Q: The target is a peptidyl-prolyl cis-trans isomerase from Hyphomicrobiales, possibly one domain of it, with this sequence: MTEVKNGDVVRMHYTAKLADGSVIDSSEGRQPLEFKVGAGKVIAGLDRQIAGMAIGETNTVTIPADEAYGPRDDTKVQIIPRSAVPEDVEVGTRLQHTASDGRQTAVTVTRVENEQVTVDTNHPLAGQDLVVDVTVVEILRP
The starting binder is a nanobody, numbered straight along its chain: QVQLQESGGGLVQAGGSLRLSCAASGSDLFYFGMGWYRQAPGKQREFVAISGLLGPEYAGSVKGRFTISRDNAKNTVYLQMNSLEPEDTAVYYCNVRTRNKEYWGQGTQVTVSA

The predicted pose of the binder on its target:
Amino acid sequence: MTEVKNGDVVRMHYTAKLADGSVIDSSEGRQPLEFKVGAGKVIAGLDRQIAGMAIGETNTVTIPADEAYGPRDDTKVQIIPRSAVPEDVEVGTRLQHTASDGRQTAVTVTRVENEQVTVDTNHPLAGQDLVVDVTVVEILRP
Amino acid sequence: QVQLQESGGGLVQAGGSLRLSCAASGSDLFYFGMGWYRQAPGKQREFVAISGLLGPEYAGSVKGRFTISRDNAKNTVYLQMNSLEPEDTAVYYCNVRTRNKEYWGQGTQVTVSA
Repeated sequence: MTEVKNGDVVRMHYTAKLADGSVIDSSEGRQPLEFKVGAGKVIAGLDRQIAGMAIGETNTVTIPADEAYGPRDDTKVQIIPRSAVPEDVEVGTRLQHTASDGRQTAVTVTRVENEQVTVDTNHPLAGQDLVVDVTVVEILRP
Repeated sequence: QVQLQESGGGLVQAGGSLRLSCAASGSDLFYFGMGWYRQAPGKQREFVAISGLLGPEYAGSVKGRFTISRDNAKNTVYLQMNSLEPEDTAVYYCNVRTRNKEYWGQGTQVTVSA
């Protein structure tokens, strides 16, 4: 009986979903995802939950936001002047923004008003649990 | 809606290195995979690497030589290509997947001379 152990190189197919069942990524049509278990090469919630799975086994794992892309941080939502963004900006637009400390970062426009826009620098998946169906295809021992 | 800006291609001697980059901008940027495909003359487009939702993935032919990295704050993916071989010669296409659809760059030529 061969099962995934910490330190193994594993190849697996996956379908990642949000909590509402919406599929957001899948390895279907691509080669399986390959990584060394426990080495921090994939998101922590996946890395932690696959030990003990056998070749051909399918499992559904829930990856809490803390072990995926992290919680939302409300301090990363800012209101800036409409003049600081392109004229044709709309909700959902991602822009490069220069913060007050001079650092550039990508922001998502979440609200457009006459004189101001609201921008959000959280990762788009911040605060989201992921539900991932995984199938182990191969276990490669070093 | 999503615009992709590729850079870093060029001519290099075998054994050399190049670094490709692809910056994404525009609306509808709820995306989960950024990466690279390539197409050599007379061949089908083939997968190279992707910085996927769960982690990086590589084609077998580039594993150990190419490294993908992603700067989410800049919406930019990088492909570090080391130990280049003439068979790596191809047009390299940036690929971005969003919730609703898949976007492709115009391609950047990489030529590896013997």
Which part of the target does it cover?

A: All structures and binding effects discussed here are computed; none has been measured. Enzymes of this family interconvert the cis and trans forms of peptide bonds preceding proline. The modelled site combines a greasy patch, including target residues Y14, L33, I43, L46 and V132, with charged neighbors such as D25, E34 and R30. The nanobody's CDR2 lies over much of this. L54 packs into the greasy patch, while E57 hydrogen-bonds to Y14 and forms a salt bridge with R30. CDR1 reaches toward I24, R94 and L125, and framework residue K63 pairs with E34.

Q: Take L54V first. L54 in CDR2 packs on target Y14, L33, I43, L46 and V132, and its backbone hydrogen-bonds with that of I43. Is the interaction with the target likely to be reinforced?

A: No, it is likely undermined, by a plain margin in the predictions, so L54 stays in the parent. The model of the variant isn't reliable enough to read new contacts from. Valine is also greasy but smaller, so it probably fills the patch less well.

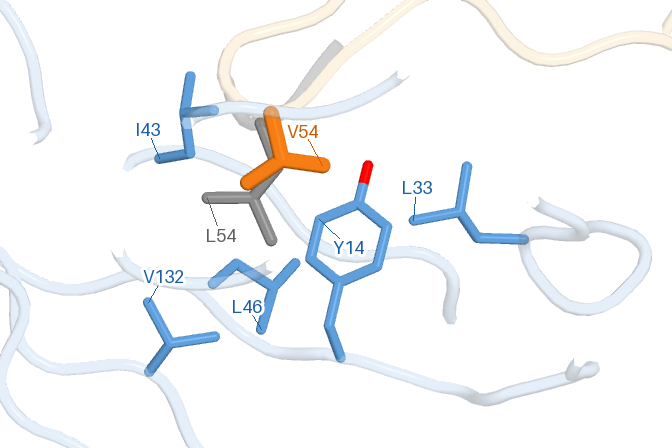
L54V in close-up, with the old side chain gray, the new one orange and target residues Y14, L33, I43, L46 and V132 blue. Dashes in these pictures mark polar contacts in a single prediction; the text counts only contacts that most of the models share.

Q: Next door is G55, also in CDR2, which only lightly touches target L33, K41 and V42. Does G55E leave binding unchanged?

A: No, predicted binding goes down, and by a lot. The parent keeps G55. No trustworthy pose shows where E55 goes. Its negative charge might have been expected to suit K41, so size, or charge beside greasy L33 and V42, may be the problem.

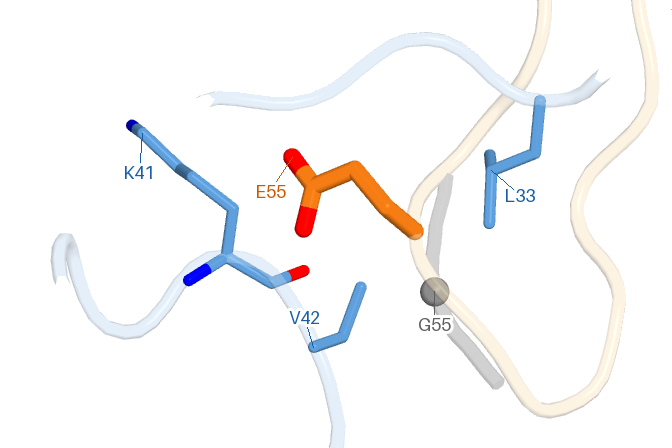
G55E in close-up, with target residues L33, K41 and V42.

Q: G33 in CDR1 makes no steady contact with the target. Should G33T be considered a gain-of-binding variant?

A: Yes, it is predicted to gain binding, and T33 is carried forward in the new parent. The threonine packs on target D25, where glycine had no side chain to offer. That added contact is a plausible reason for the improvement.

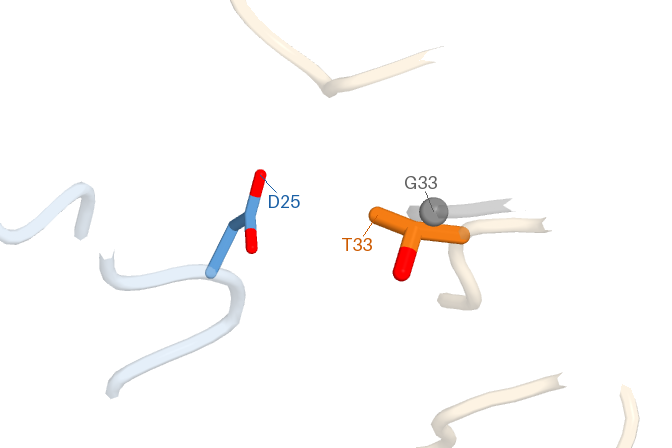
G33T in close-up, with target residue D25.

Q: Now two replacements together, T33H and L54G. T33 packs on target D25; L54 still fills the patch formed by Y14, L33, I43, L46 and V132 and shares a backbone hydrogen bond with I43. What is the predicted consequence for target engagement?

A: Probably much weaker engagement, so the parent keeps T33 and L54. The model gives no dependable contacts for either new residue. Glycine removes the whole greasy side chain at 54, a likely contributor, but this pair cannot show what histidine does by itself.

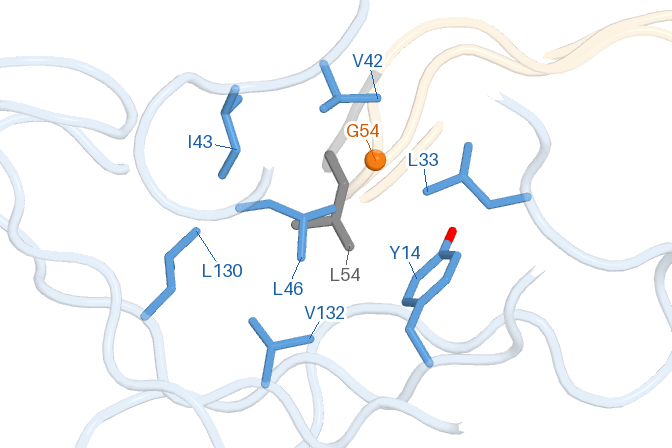
L54G from the paired variant, laid onto the earlier design's pose, with target residues Y14, L33, V42, I43, L46, L130 and V132.

Q: The next pair is L53M with L54V. L53 packs on target I24, D25, Y69, L125 and L130, and its backbone hydrogen-bonds to D25 and Y69. L54 has the same contacts as before. Could this cost the binder some of its grip?

A: Yes, the predicted grip loosens greatly, and neither replacement is kept. The new contacts can't be read with confidence. L54V was already predicted to hurt on its own in the starting design, so it may account for part of the loss; methionine's share remains open.

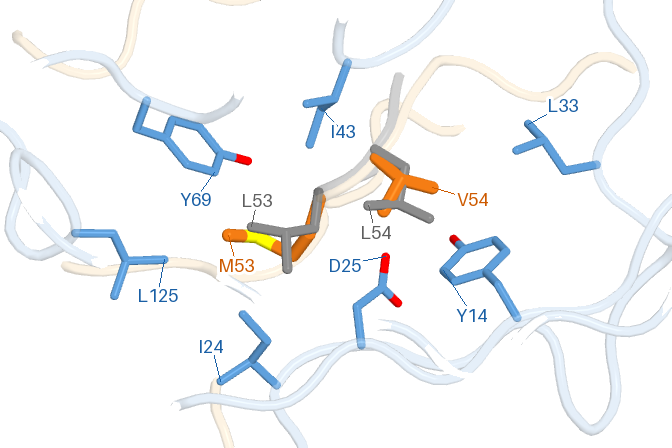
L53M and L54V in close-up, with target residues Y14, I24, D25, L33, I43, Y69 and L125.

Q: P56 sits at the edge of the CDR2 contact, only grazing target L33 and K41. What does P56F do to the binder's affinity for the target?

A: It lowers the predicted affinity, plainly, so P56 remains. F56 still only brushes L33. Elsewhere, the backbone hydrogen bonds of G26 with target R94 and of L54 with I43 disappear, as does L53's packing on L130. The bulky ring may disturb its neighbors while earning little contact itself.

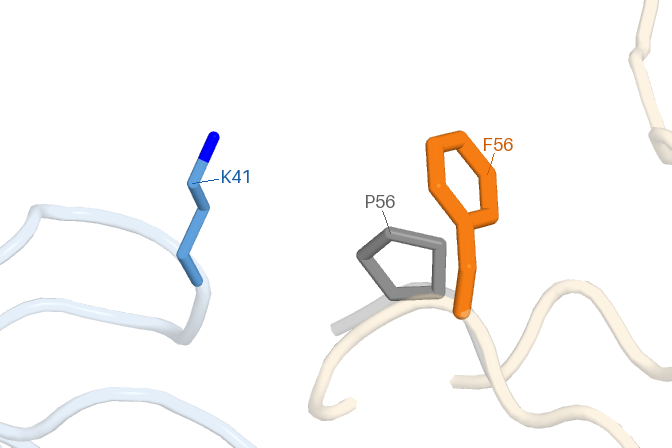
P56F in close-up, with target residue K41.

Q: D28L and F30M come together in CDR1. D28 lightly touches target G92, and F30 lightly touches P124. Is the interaction with the target likely to be reinforced?

A: No, it is likely left about as is, and the parent stays unchanged. L28 makes a backbone hydrogen bond with target R94, but G26 loses its own. M30 packs on G92 and bonds with it backbone to backbone. Contacts gained and lost may roughly cancel, though the pair doesn't reveal each replacement's effect.

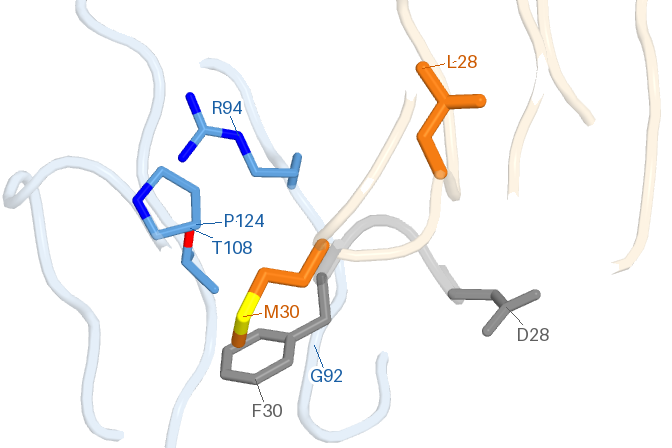
D28L and F30M in close-up, with target residues G92, R94, T108 and P124.

Q: Consider L54K with R97E. L54 packs in the greasy patch as before, while R97 in CDR3 sits near target R30, a like charge. Does this leave binding unchanged?

A: No, predicted binding goes down sharply, so L54 and R97 are retained. The modelled pose is too uncertain to assign new contacts. Placing lysine's charge against a greasy patch is a likely handicap. The opposite charge at 97 doesn't rescue the pair, but its separate effect is unknown.

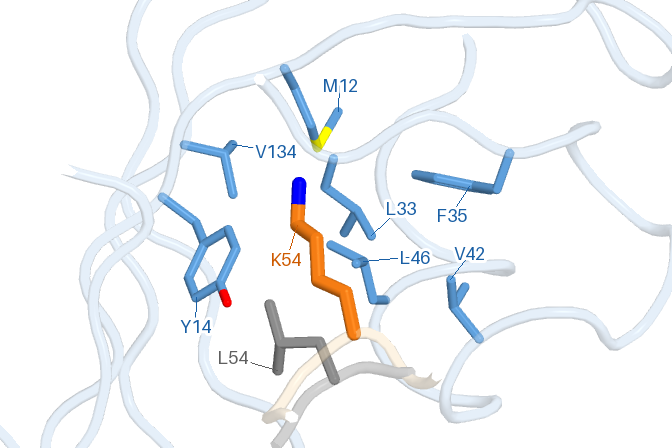
L54K from the paired variant, laid onto the earlier design's pose, with target residues M12, Y14, L33, F35, V42, L46 and V134.

Q: R97L changes that CDR3 position alone, taking away the positive charge near target R30. Should it be considered a gain-of-binding variant?

A: No, it is predicted to lose binding, and heavily. The parent keeps R97. Removing a like charge might have been expected to help, so the listed contacts don't explain this result, and the variant's own pose is too unsure to fill the gap.

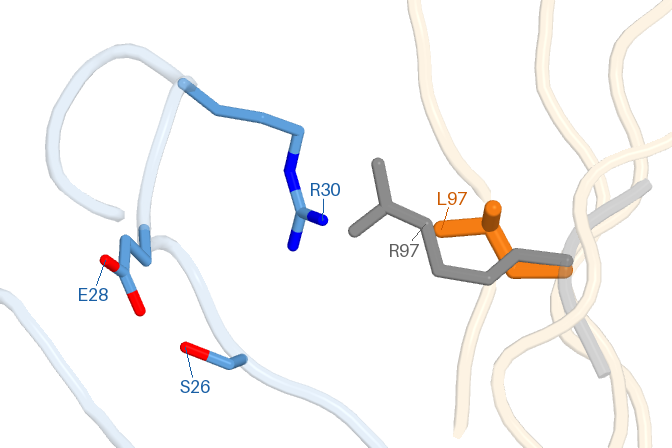
R97L, laid onto the earlier design's pose, with target residues S26, E28 and R30.

Q: L54G now stands by itself, replacing the leucine that packs on target Y14, L33, I43, L46 and V132 and pairs with I43 through its backbone. What is the predicted consequence for target engagement?

A: Probably much weaker engagement; L54 stays. Again no firm pose emerges, but this variant isolates the replacement: losing the leucine side chain is enough for a large predicted loss. An unfilled greasy patch is the likely reason.

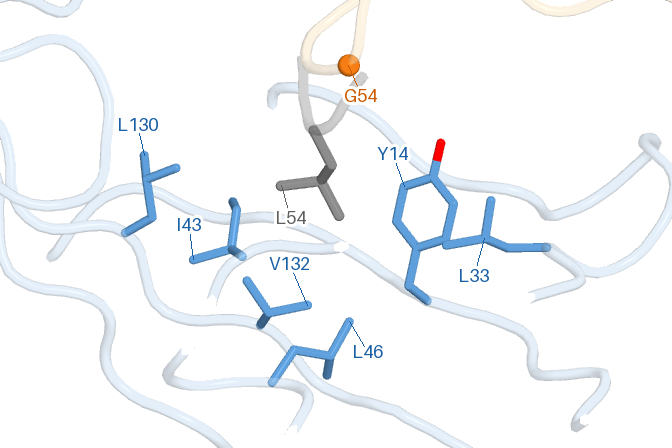
L54G in close-up, with target residues Y14, L33, I43, L46, L130 and V132.

Q: Another CDR2 pair is L53V with G55A. L53 packs on target I24, D25, Y69, L125 and L130, with backbone hydrogen bonds to D25 and Y69. G55 lightly touches K41 and V42. Could this cost the binder some of its grip?

A: No, the predicted grip tightens, and both replacements enter the new parent. V53 keeps its backbone bonds and its packing on I24, D25 and L125, but no longer packs on Y69 or L130. A55 now packs on V42. That small greasy contact may help, though the gain belongs to the pair.

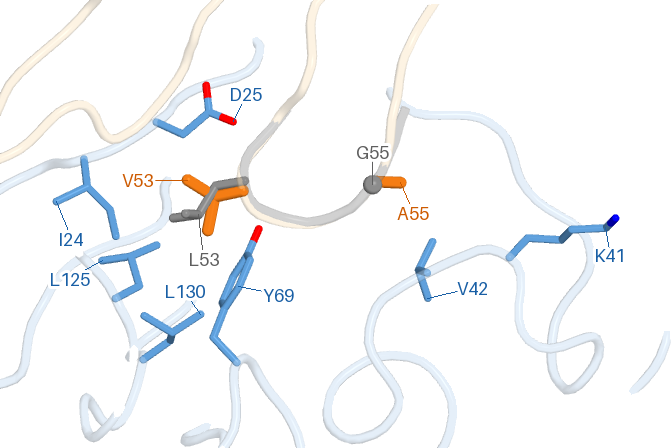
L53V and G55A in close-up, with target residues I24, D25, K41, V42, Y69, L125 and L130.

Q: Next are E57Q and R97L. E57 hydrogen-bonds to target Y14, forms a salt bridge with R30 and packs on L33, though D25 is a nearby like charge. R97 now only grazes I24. What does the pair do to the binder's affinity for the target?

A: It lowers the predicted affinity a great deal, so E57 and R97 remain. Q57 hydrogen-bonds to Y14 and R30 and still packs on L33, while L97 has no steady contact. N72 gains a hydrogen bond to H123, but R99 loses its salt bridge with D20. R97L alone was already very costly in the previous parent, so glutamine's share is unclear.

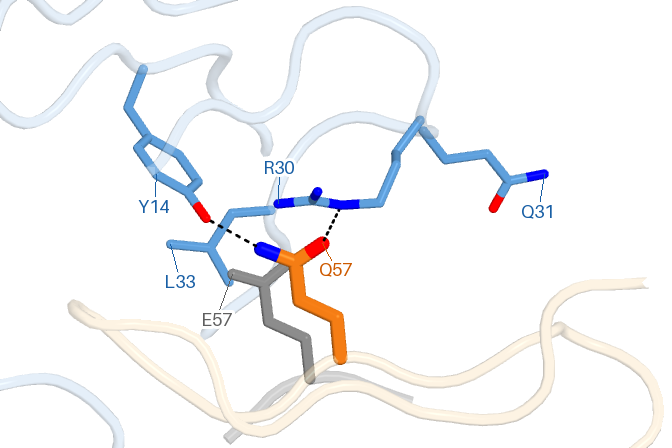
E57Q from the paired variant in close-up, with target residues Y14, R30, Q31 and L33.

Q: E57L tests that CDR2 position alone, with E57's bonds to target Y14 and R30, its packing on L33 and the nearby like charge of D25 all as before. Is the interaction likely to be reinforced?

A: No, it is likely undermined, plainly, and the parent keeps E57. L57 packs on Y14 and L33 but cannot replace the glutamate's hydrogen bond or salt bridge, which probably matters more than relief from D25. R99 also loses its salt bridge with D20, and A55 takes over packing on L33 from L54.

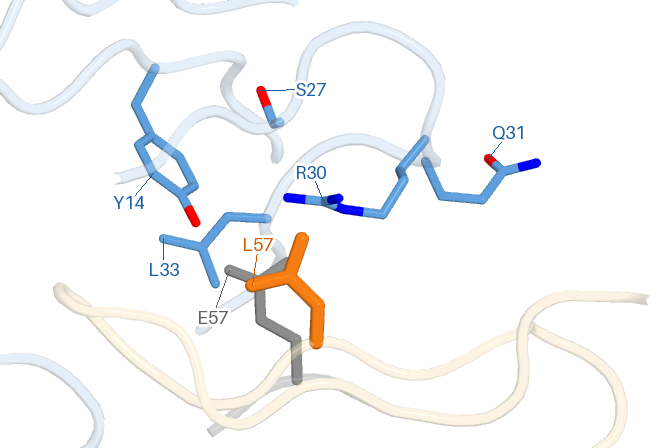
E57L in close-up, with target residues Y14, S27, R30, Q31 and L33.

Q: S27R arrives with L54G. S27 in CDR1 lightly touches target E90, V91, G92 and T93, and L54 occupies its usual greasy patch. Does the pair leave binding unchanged?

A: No, predicted binding goes down by a large margin, so neither replacement is kept. No reliable new contacts can be described. The lost leucine is again a likely cause, since L54G alone was very costly in an earlier parent; the effect of R27 is hidden.

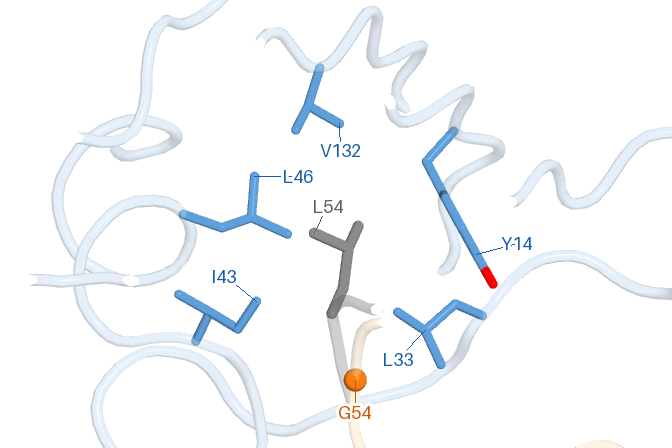
L54G from the paired variant in close-up, with target residues Y14, L33, I43, L46 and V132.

Q: L29 in CDR1 packs on target V91 and G92. Should L29T be considered a gain-of-binding variant?

A: Yes, it is predicted to gain binding, and T29 joins the parent. T29 itself only lightly touches R94, but F30 now packs on R94 and H123, and R97 packs on I24. Against that, V53 loses its packing on L125 and A73 its backbone bond with A106. The gain may therefore come through the neighbors, F30 especially, rather than from threonine's own contact.

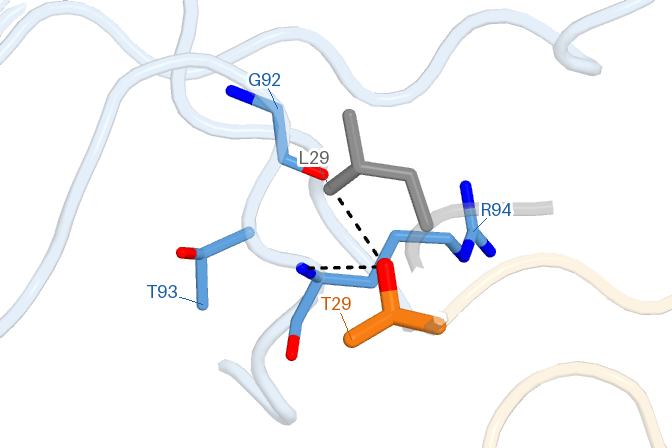
L29T in close-up, with the old binder laid onto the new pose and target residues G92, T93 and R94.

Q: Finally for this site, F32S with G52N. F32 in CDR1 packs on target I24 and L125, while G52 in CDR2 lightly touches D25 and Y69. What is the predicted consequence for target engagement?

A: Probably much weaker engagement, so F32 and G52 stay. S32 hydrogen-bonds to the backbone of I24 and packs on D25; N52 hydrogen-bonds to Y14 and packs on it. Yet F30 loses R94, T33 loses D25 and F47 loses R30. Polar contacts may not repay the loss of F32's large aromatic surface, but the two replacements aren't separated.

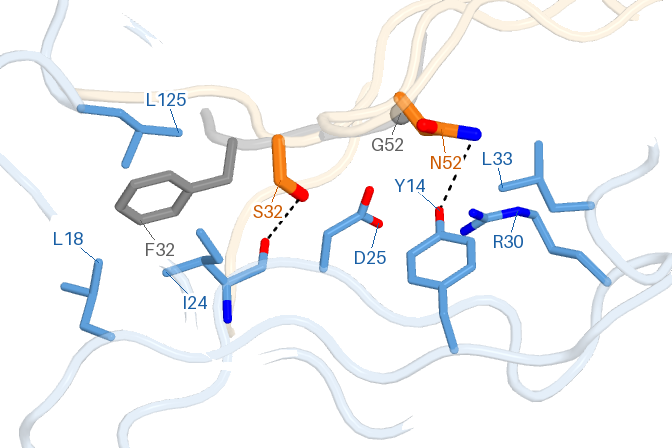
F32S and G52N in close-up, with target residues Y14, L18, I24, D25, R30, L33 and L125.

Q: Which design is the overall best, and what holds it in place?

A: It is the parent carrying G33T, L53V, G55A and L29T, predicted to bind far better than the start: QVQLQESGGGLVQAGGSLRLSCAASGSDTFYFTMGWYRQAPGKQREFVAISGVLAPEYAGSVKGRFTISRDNAKNTVYLQMNSLEPEDTAVYYCNVRTRNKEYWGQGTQVTVSA
In its confident model, L54 fills the greasy patch, A55 packs on target V42, and E57 bonds with Y14 and R30. F32 covers I24 and L125, while F30 packs on R94, H123 and P124. In CDR3, R99 forms a salt bridge with D20, and N100 hydrogen-bonds to V23.

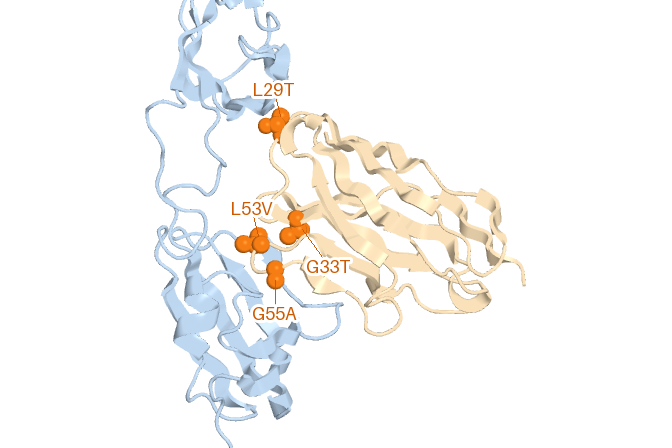
The whole final complex, with the target pale blue, the binder pale orange and the side chains that differ from the start shown as orange spheres.

Q: What, then, does this target want from a binder?

A: The predictions favor a full-sized greasy side chain at 54: valine and glycine each hurt alone, and lysine failed alongside R97E. Position 57 favors glutamate, which can bond with Y14 and pair with R30; leucine's packing is not enough, and glutamine remains unresolved. R97 is best kept, although its contacts don't explain why.

Around these anchors, small changes matter. Threonine is favored over glycine at 33 and over leucine at 29. Valine at 53 and alanine at 55 are favored as a pair, without separate credit. Glutamate at 55 and phenylalanine at 56 are best avoided. An aromatic residue at 32 looks valuable, with the caution that its loss was tested only alongside G52N. F30 makes useful-looking contacts in the final model, yet swapping it together with D28 was about neutral in an earlier parent. In short, the predictions favor filling the greasy patch, matching R30 with negative charge, and keeping bulk away from 55 and 56.